A phenylalanine on an arginine-rich helix sits at the centre of this site on the target, a nucleotidyltransferase domain-containing protein from an Acidobacteriota bacterium.

Target sequence: MSSTRRDYPNLLGVFFAARPDGVLSAYLFGSHANDRAHRESDIDIAVLLDRRALASKRERFEARLKLTSPLAAALGTGAIDIVVLNDAPPHLTRRIMTEGIRVFCVDMEADHAARRMALLRAADLEPFLRRARAVKLRAIAR

Starting minibinder, 88 residues: DREAARRFNRALRAYARGGSSEDAEALFEAMFELLRSQSDDGDLADERRRRMRRIRREMGFDDGDDGDAKSEFLSLLFTEEELRAAAR

The predicted pose of the binder on its target:
Amino acid sequence: MSSTRRDYPNLLGVFFAARPDGVLSAYLFGSHANDRAHRESDIDIAVLLDRRALASKRERFEARLKLTSPLAAALGTGAIDIVVLNDAPPHLTRRIMTEGIRVFCVDMEADHAARRMALLRAADLEPFLRRARAVKLRAIAR
Amino acid sequence: DREAARRFNRALRAYARGGSSEDAEALFEAMFELLRSQSDDGDLADERRRRMRRIRREMGFDDGDDGDAKSEFLSLLFTEEELRAAAR
């Protein structure tokens, strides 16, 4: 049964068309977005949530939890992983929004703004990561 | 700081062998301590401290329930080869 559900982008689009509370856009990413999935692979889903409706990180965490069972039912599997783009690290957010498949979007301006911010924050973080890698290598070599 | 490097290498070995959320947390904190101990003195030190606090906040590290964020950060820093070597 799970091996015949290759059309996850369409299933997700149908699911999110019901407009779950607070979801502005949604993405499929990871192995299922790249056609590299194995039968046992998790389905990686990301959502951009409306900060006006879900202002706190706790509220957004609860919204993620509320999505889990309905998504699992809609996809026919419990092997799913849901990322909240609002609270994800910048490099992950950038990868999801630039390399993933956007399966739903009700607010294109908010989606584009989130993508731009993730790009800026990831670029700002990169010099720190480069230094961290260098410091790490010196510490390991000792 | 040799003590920071020793704590870092111990945490790295534990994470490479176990990989639990506690191991990831310990390695994350040891990495930041190591970075802090390697900071330049003088005019740039305050700017670098502010940048480190900003990065911790932006990566989601300040909120307690951020184990996934810490694991994602660690995956940006360590290769699988480095982890295998540390586990020995």

That phenylalanine, target F128, initially meets binder helices 2, 3 and 4, while binder helix 1 covers target A139 and I140. All structures and binding effects here are computed predictions, not measurements. Each candidate makes substitutions in the template, the best binder so far.

## Candidate 1

A5S+L12F+F73M ranks lower than the starting design, and no reliable pose emerges. In the template, binder L12 lies against target I140 and binder F73 against target F128. Crowding the first contact or removing an aromatic ring from the second could be responsible.

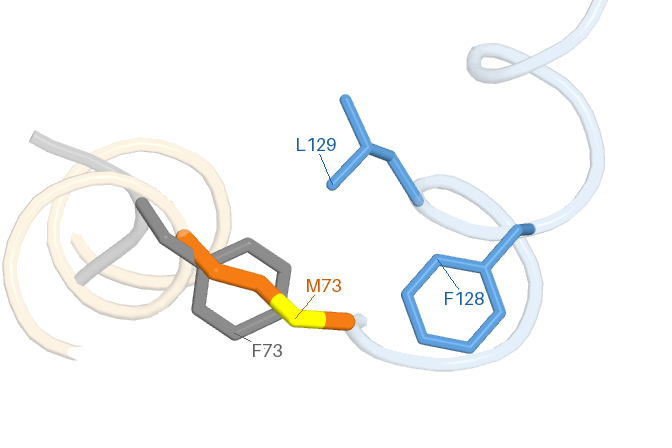
F73M overlaid on the template pose near target F128 and L129, with the old side chain gray, the new one orange and target residues blue. These views use one predicted model apiece and draw its polar contacts as dashes; only those that persist from model to model count as bonds in the text.

## Candidate 2

M31Q+L35F+L76Y is predicted to bind worse, with its placement uncertain. All three original side chains make nonpolar contacts along the target helix between F128 and K136. Added polarity or bulk may fit poorly there, though the effects cannot be separated.

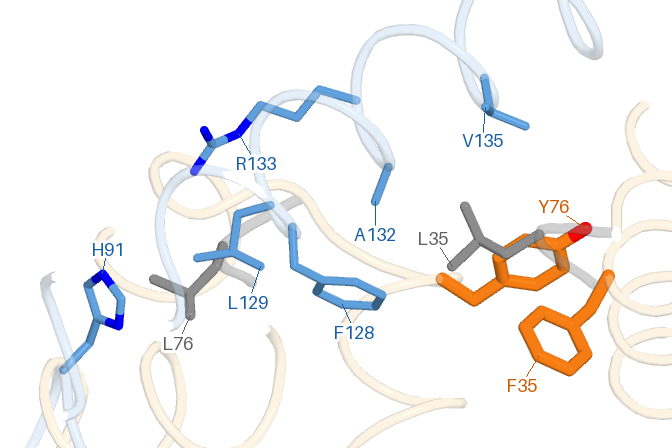
L76Y and L35F overlaid on the template pose, with target H91, F128, L129 and A132.

## Candidate 3

M59F is predicted to stabilize the complex and becomes the template. The methionine in binder helix 3 touched only target P89, whereas phenylalanine also reaches P90 and L125. A flat ring probably suits these prolines well enough to offset contacts lost by binder F73 and L77.

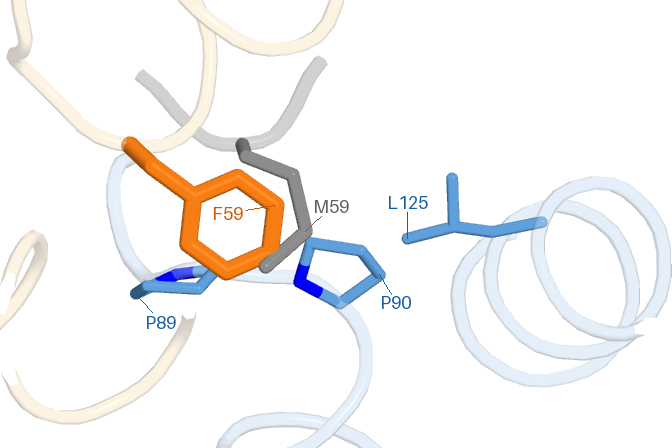
M59F beside target P89, P90 and L125.

## Candidate 4

L34Y+L35E+F59L ranks far lower and yields no dependable pose. It puts a charge where binder L35 covered target F128, A132 and V135, enlarges the neighbouring side chain, and removes the ring from the target prolines. Burying a carboxylate is a plausible cost, but any of the three could contribute.

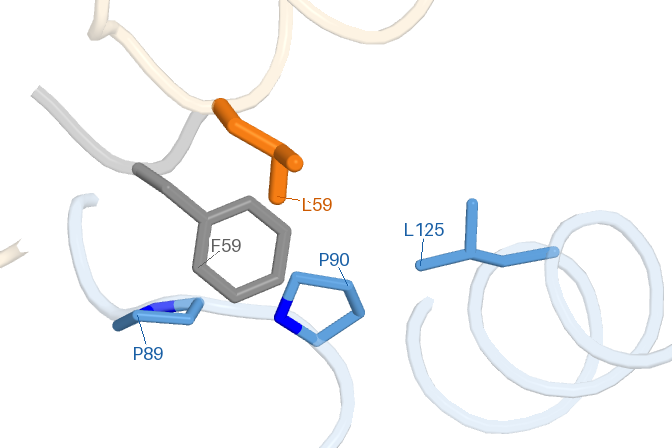
F59L overlaid on the template pose, with target P89, P90 and L125.

## Candidate 5

F32M+R51A+E58R is predicted to destabilize the complex severely, leaving its geometry uncertain. Binder F32 and R51 both contacted target F128, and R51 also paired with target D124. Disturbing these contacts may matter, as may placing a positive charge near target R121.

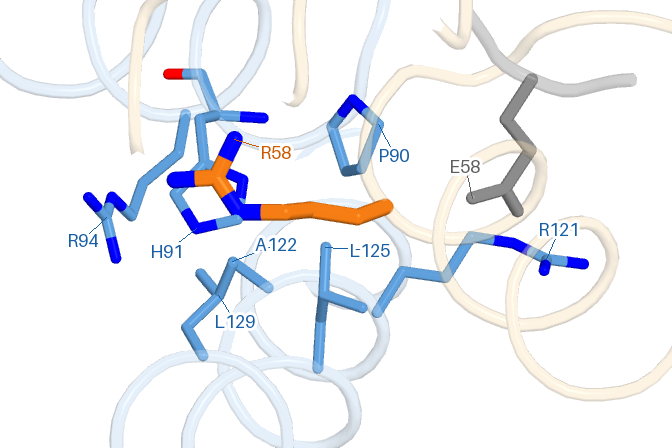
E58R overlaid on the template pose, with target P90, R94, R121 and L125.

## Candidate 6

R48D+I55V+E58W ranks higher, and all three helix 3 substitutions are kept. Binder R48 had no stable partner, while aspartate touches target F128 and forms a salt bridge with R131. Tryptophan covers target P90, R121 and L125, a region glutamate only grazed. Valine keeps target L125 but gives up F128. Complementary charge and broader packing are both likely contributors.

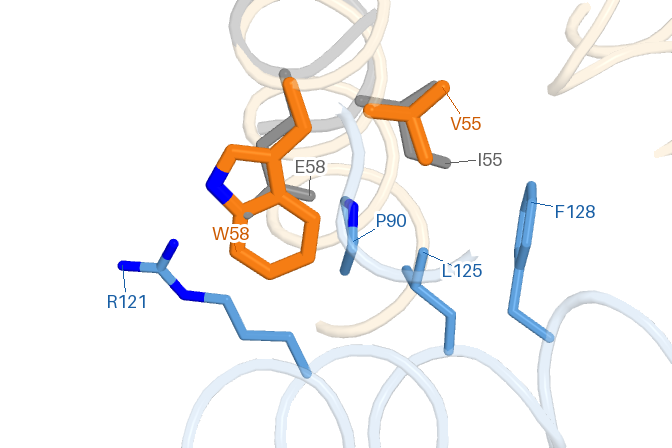
E58W and I55V with target P90, R121, L125 and F128.

## Candidate 7

With N9L+R51A, the design is predicted to bind better and becomes the template. In binder helix 1, leucine trades a hydrogen bond to the target A139 backbone for packing against I140. Alanine retains target F128 but loses arginine's contacts with D124 and L125. Nonpolar contact may be worth more here than the lost hydrogen bonds, although neither substitution is tested alone.

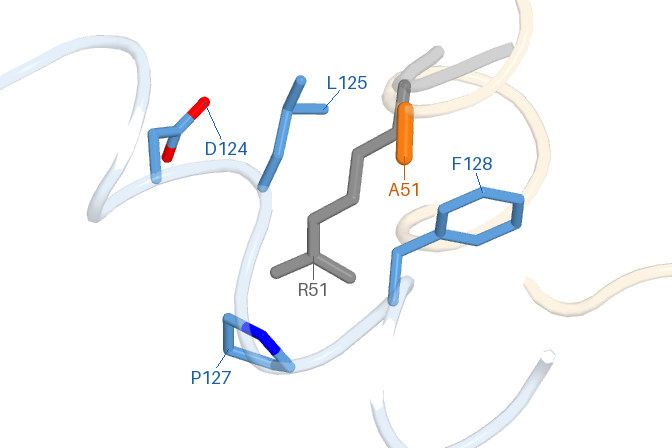
R51A with target D124, L125, P127 and F128.

## Candidate 8

F8E+A51V is predicted to bind worse. Binder F8 rested on target K136 and A139, while glutamate only brushes the lysine despite its opposite charge. Valine still meets target F128, but binder L12, D48 and E82 each lose a packing contact. The thinner packing may explain the decline.

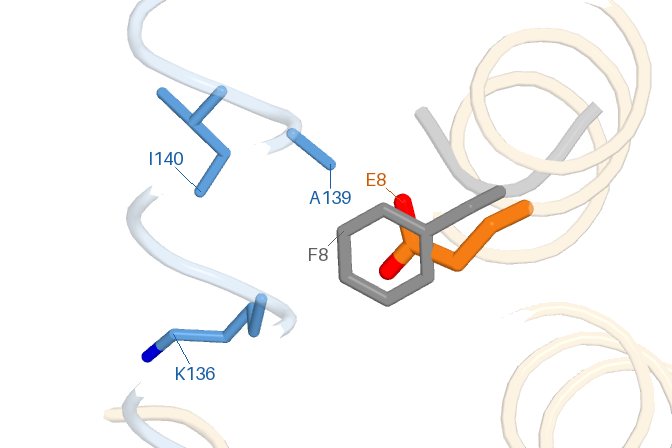
F8E near target K136, A139 and I140.

## Candidate 9

S21A+W58F+F59M ranks much lower. The smaller ring at binder position 58 touches target P89 and P90 but lets go of R121 and L125, and methionine holds none of the contacts of binder F59. Binder position 21 has no lasting contact either way, so the loss probably arises around the prolines.

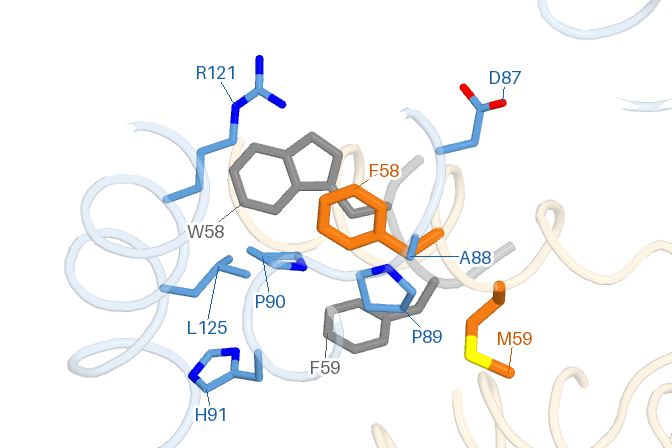
W58F and F59M with target P89, P90, H91, R121 and L125.

## Candidate 10

D48E+E72K+L77Q is predicted to bind far worse and cannot be placed reliably. Binder D48 and E72 formed salt bridges with target R131 and R95, respectively, and binder L77 lay against target L129. Lysine could repel R95, and glutamine may suit the nonpolar contact poorly.

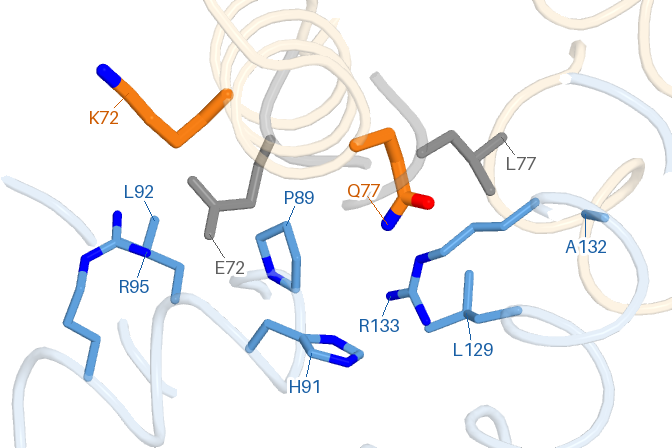
E72K and L77Q overlaid on the template pose, with target R95, L129 and A132.

## Candidate 11

D40P leaves the ranking essentially unchanged and is not kept. Neither side chain engages the target from this binder loop, which seems to tolerate proline's rigidity.

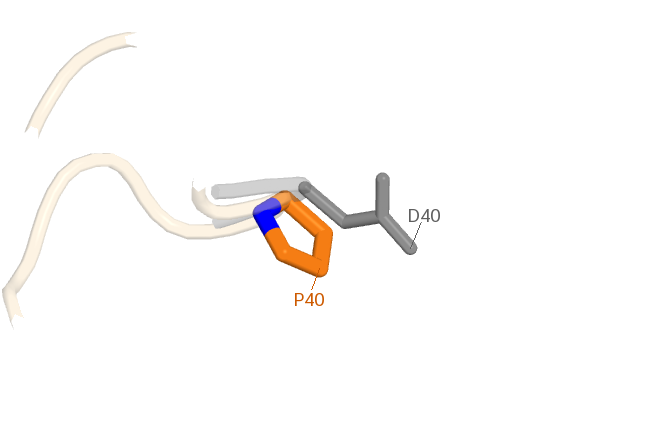
D40P, with no target residue close enough to draw.

## Candidate 12

D63L+L77P is predicted to destabilize the complex greatly, and no trustworthy pose results. Leucine cannot replace the salt bridge from binder D63 to target K57. Proline may also distort binder helix 4, where the L77 backbone made a hydrogen bond to target K136.

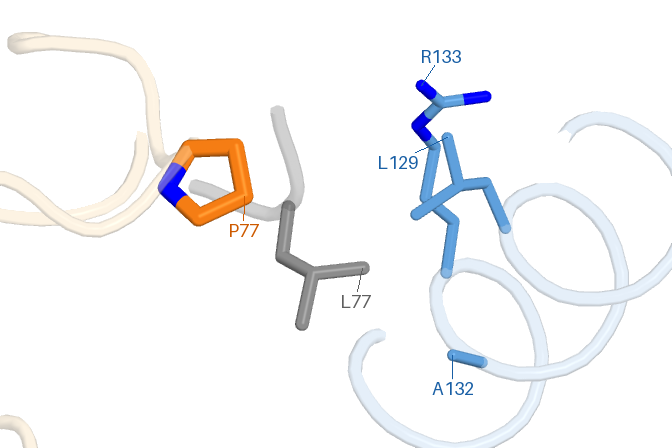
L77P overlaid on the template pose near target L129, A132 and R133.

## Candidate 13

Q38Y ranks about level with the template, which stays. From binder helix 2, tyrosine keeps glutamine's contact with target V135 and adds R138. The contacts do not explain why this brings no gain.

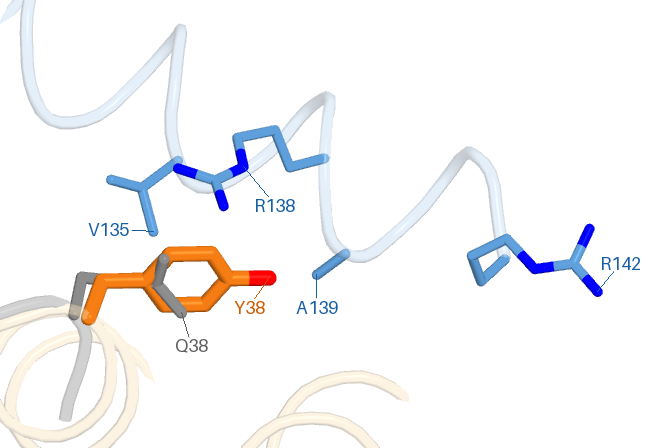
Q38Y with target V135, R138, A139 and R142.

## Candidate 14

L35W+F59Y makes little difference to predicted binding and is set aside. Tryptophan adds target R131 and A132 to leucine's contacts, while tyrosine stays on the prolines and hydrogen-bonds to target H91. The cost of stripping water from the new polar groups may cancel the benefit.

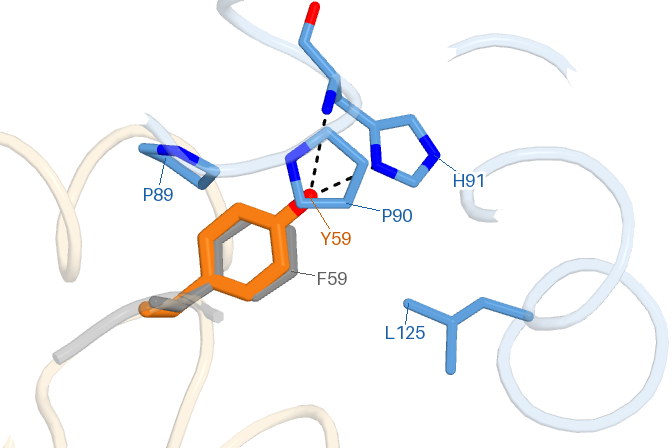
F59Y with target P89, P90, H91 and L125.

## Candidate 15

For L9I+A51V+F78I, predicted stability is about the same, so the template stands. Binder I9 reaches target A139 as well as I140, valine stays on target F128, and binder I78 nearly loses target K136. The tolerance of A51V here suggests that F8E was the main liability in candidate 8.

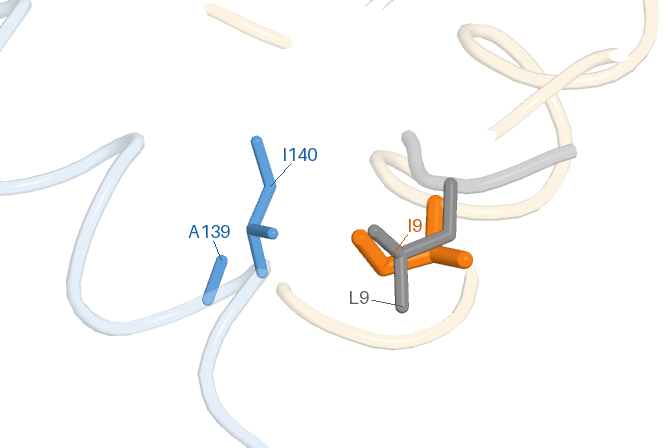
L9I beside target A139 and I140.

## Candidate 16

L12M is predicted to bind about equally well and is not adopted. Both side chains rest on target I140, which appears to accept either nonpolar shape.

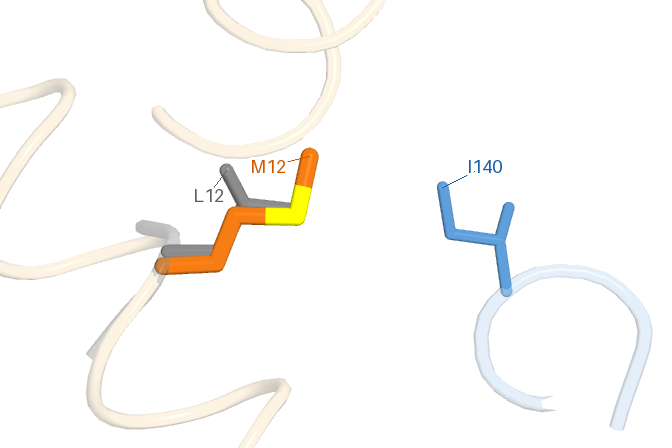
L12M beside target I140.

## Candidate 17

D43E+R54K ranks higher and is kept. Lysine preserves arginine's salt bridge to target D124 and also packs against it, while binder E72 gains contact with target P89. Binder loop position 43 has no steady partner before or after, making R54K the likelier cause, though it is not isolated.

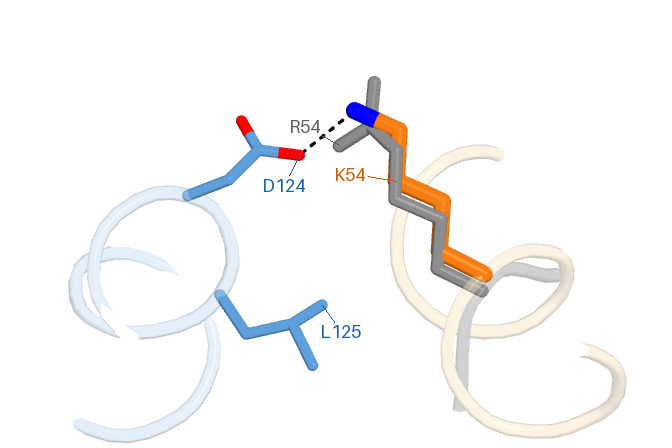
R54K with target D124 and L125.

## What the target favors

Candidate 17 is the best overall and ranks far higher than the start, carrying N9L+D43E+R48D+R51A+R54K+I55V+E58W+M59F.

Final sequence: DREAARRFLRALRAYARGGSSEDAEALFEAMFELLRSQSDDGELADEDRRAMRKVRRWFGFDDGDDGDAKSEFLSLLFTEEELRAAAR

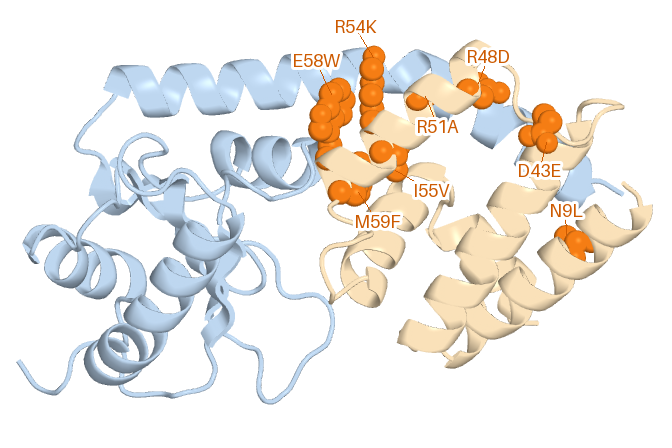
The final complex, with the target pale blue, the binder pale orange and side chains that differ from the start as orange spheres.

The predictions favor aromatic side chains at binder positions 58 and 59, over the target patch formed by P89, P90 and L125, with the clearest evidence for F59. They also favor a mostly nonpolar surround for target F128, supplied by binder L35, A51, M52 and F73. Binder F8, L9 and L12 extend that packing to target A139 and I140, and similar hydrophobic residues are tolerated at positions 9 and 12.

Around this core, the favored charges complement the target: binder E47 and D48 pair with target R131, binder D63, E72 and E82 with target K57, R95 and K136, respectively, and binder K54 with target D124.

Judging from combined substitutions, the predictions argue against shrinking the aromatic pair, putting acids at binder positions 8 or 35, removing or reversing the charges at 63 and 72, and placing glutamine or proline at 77.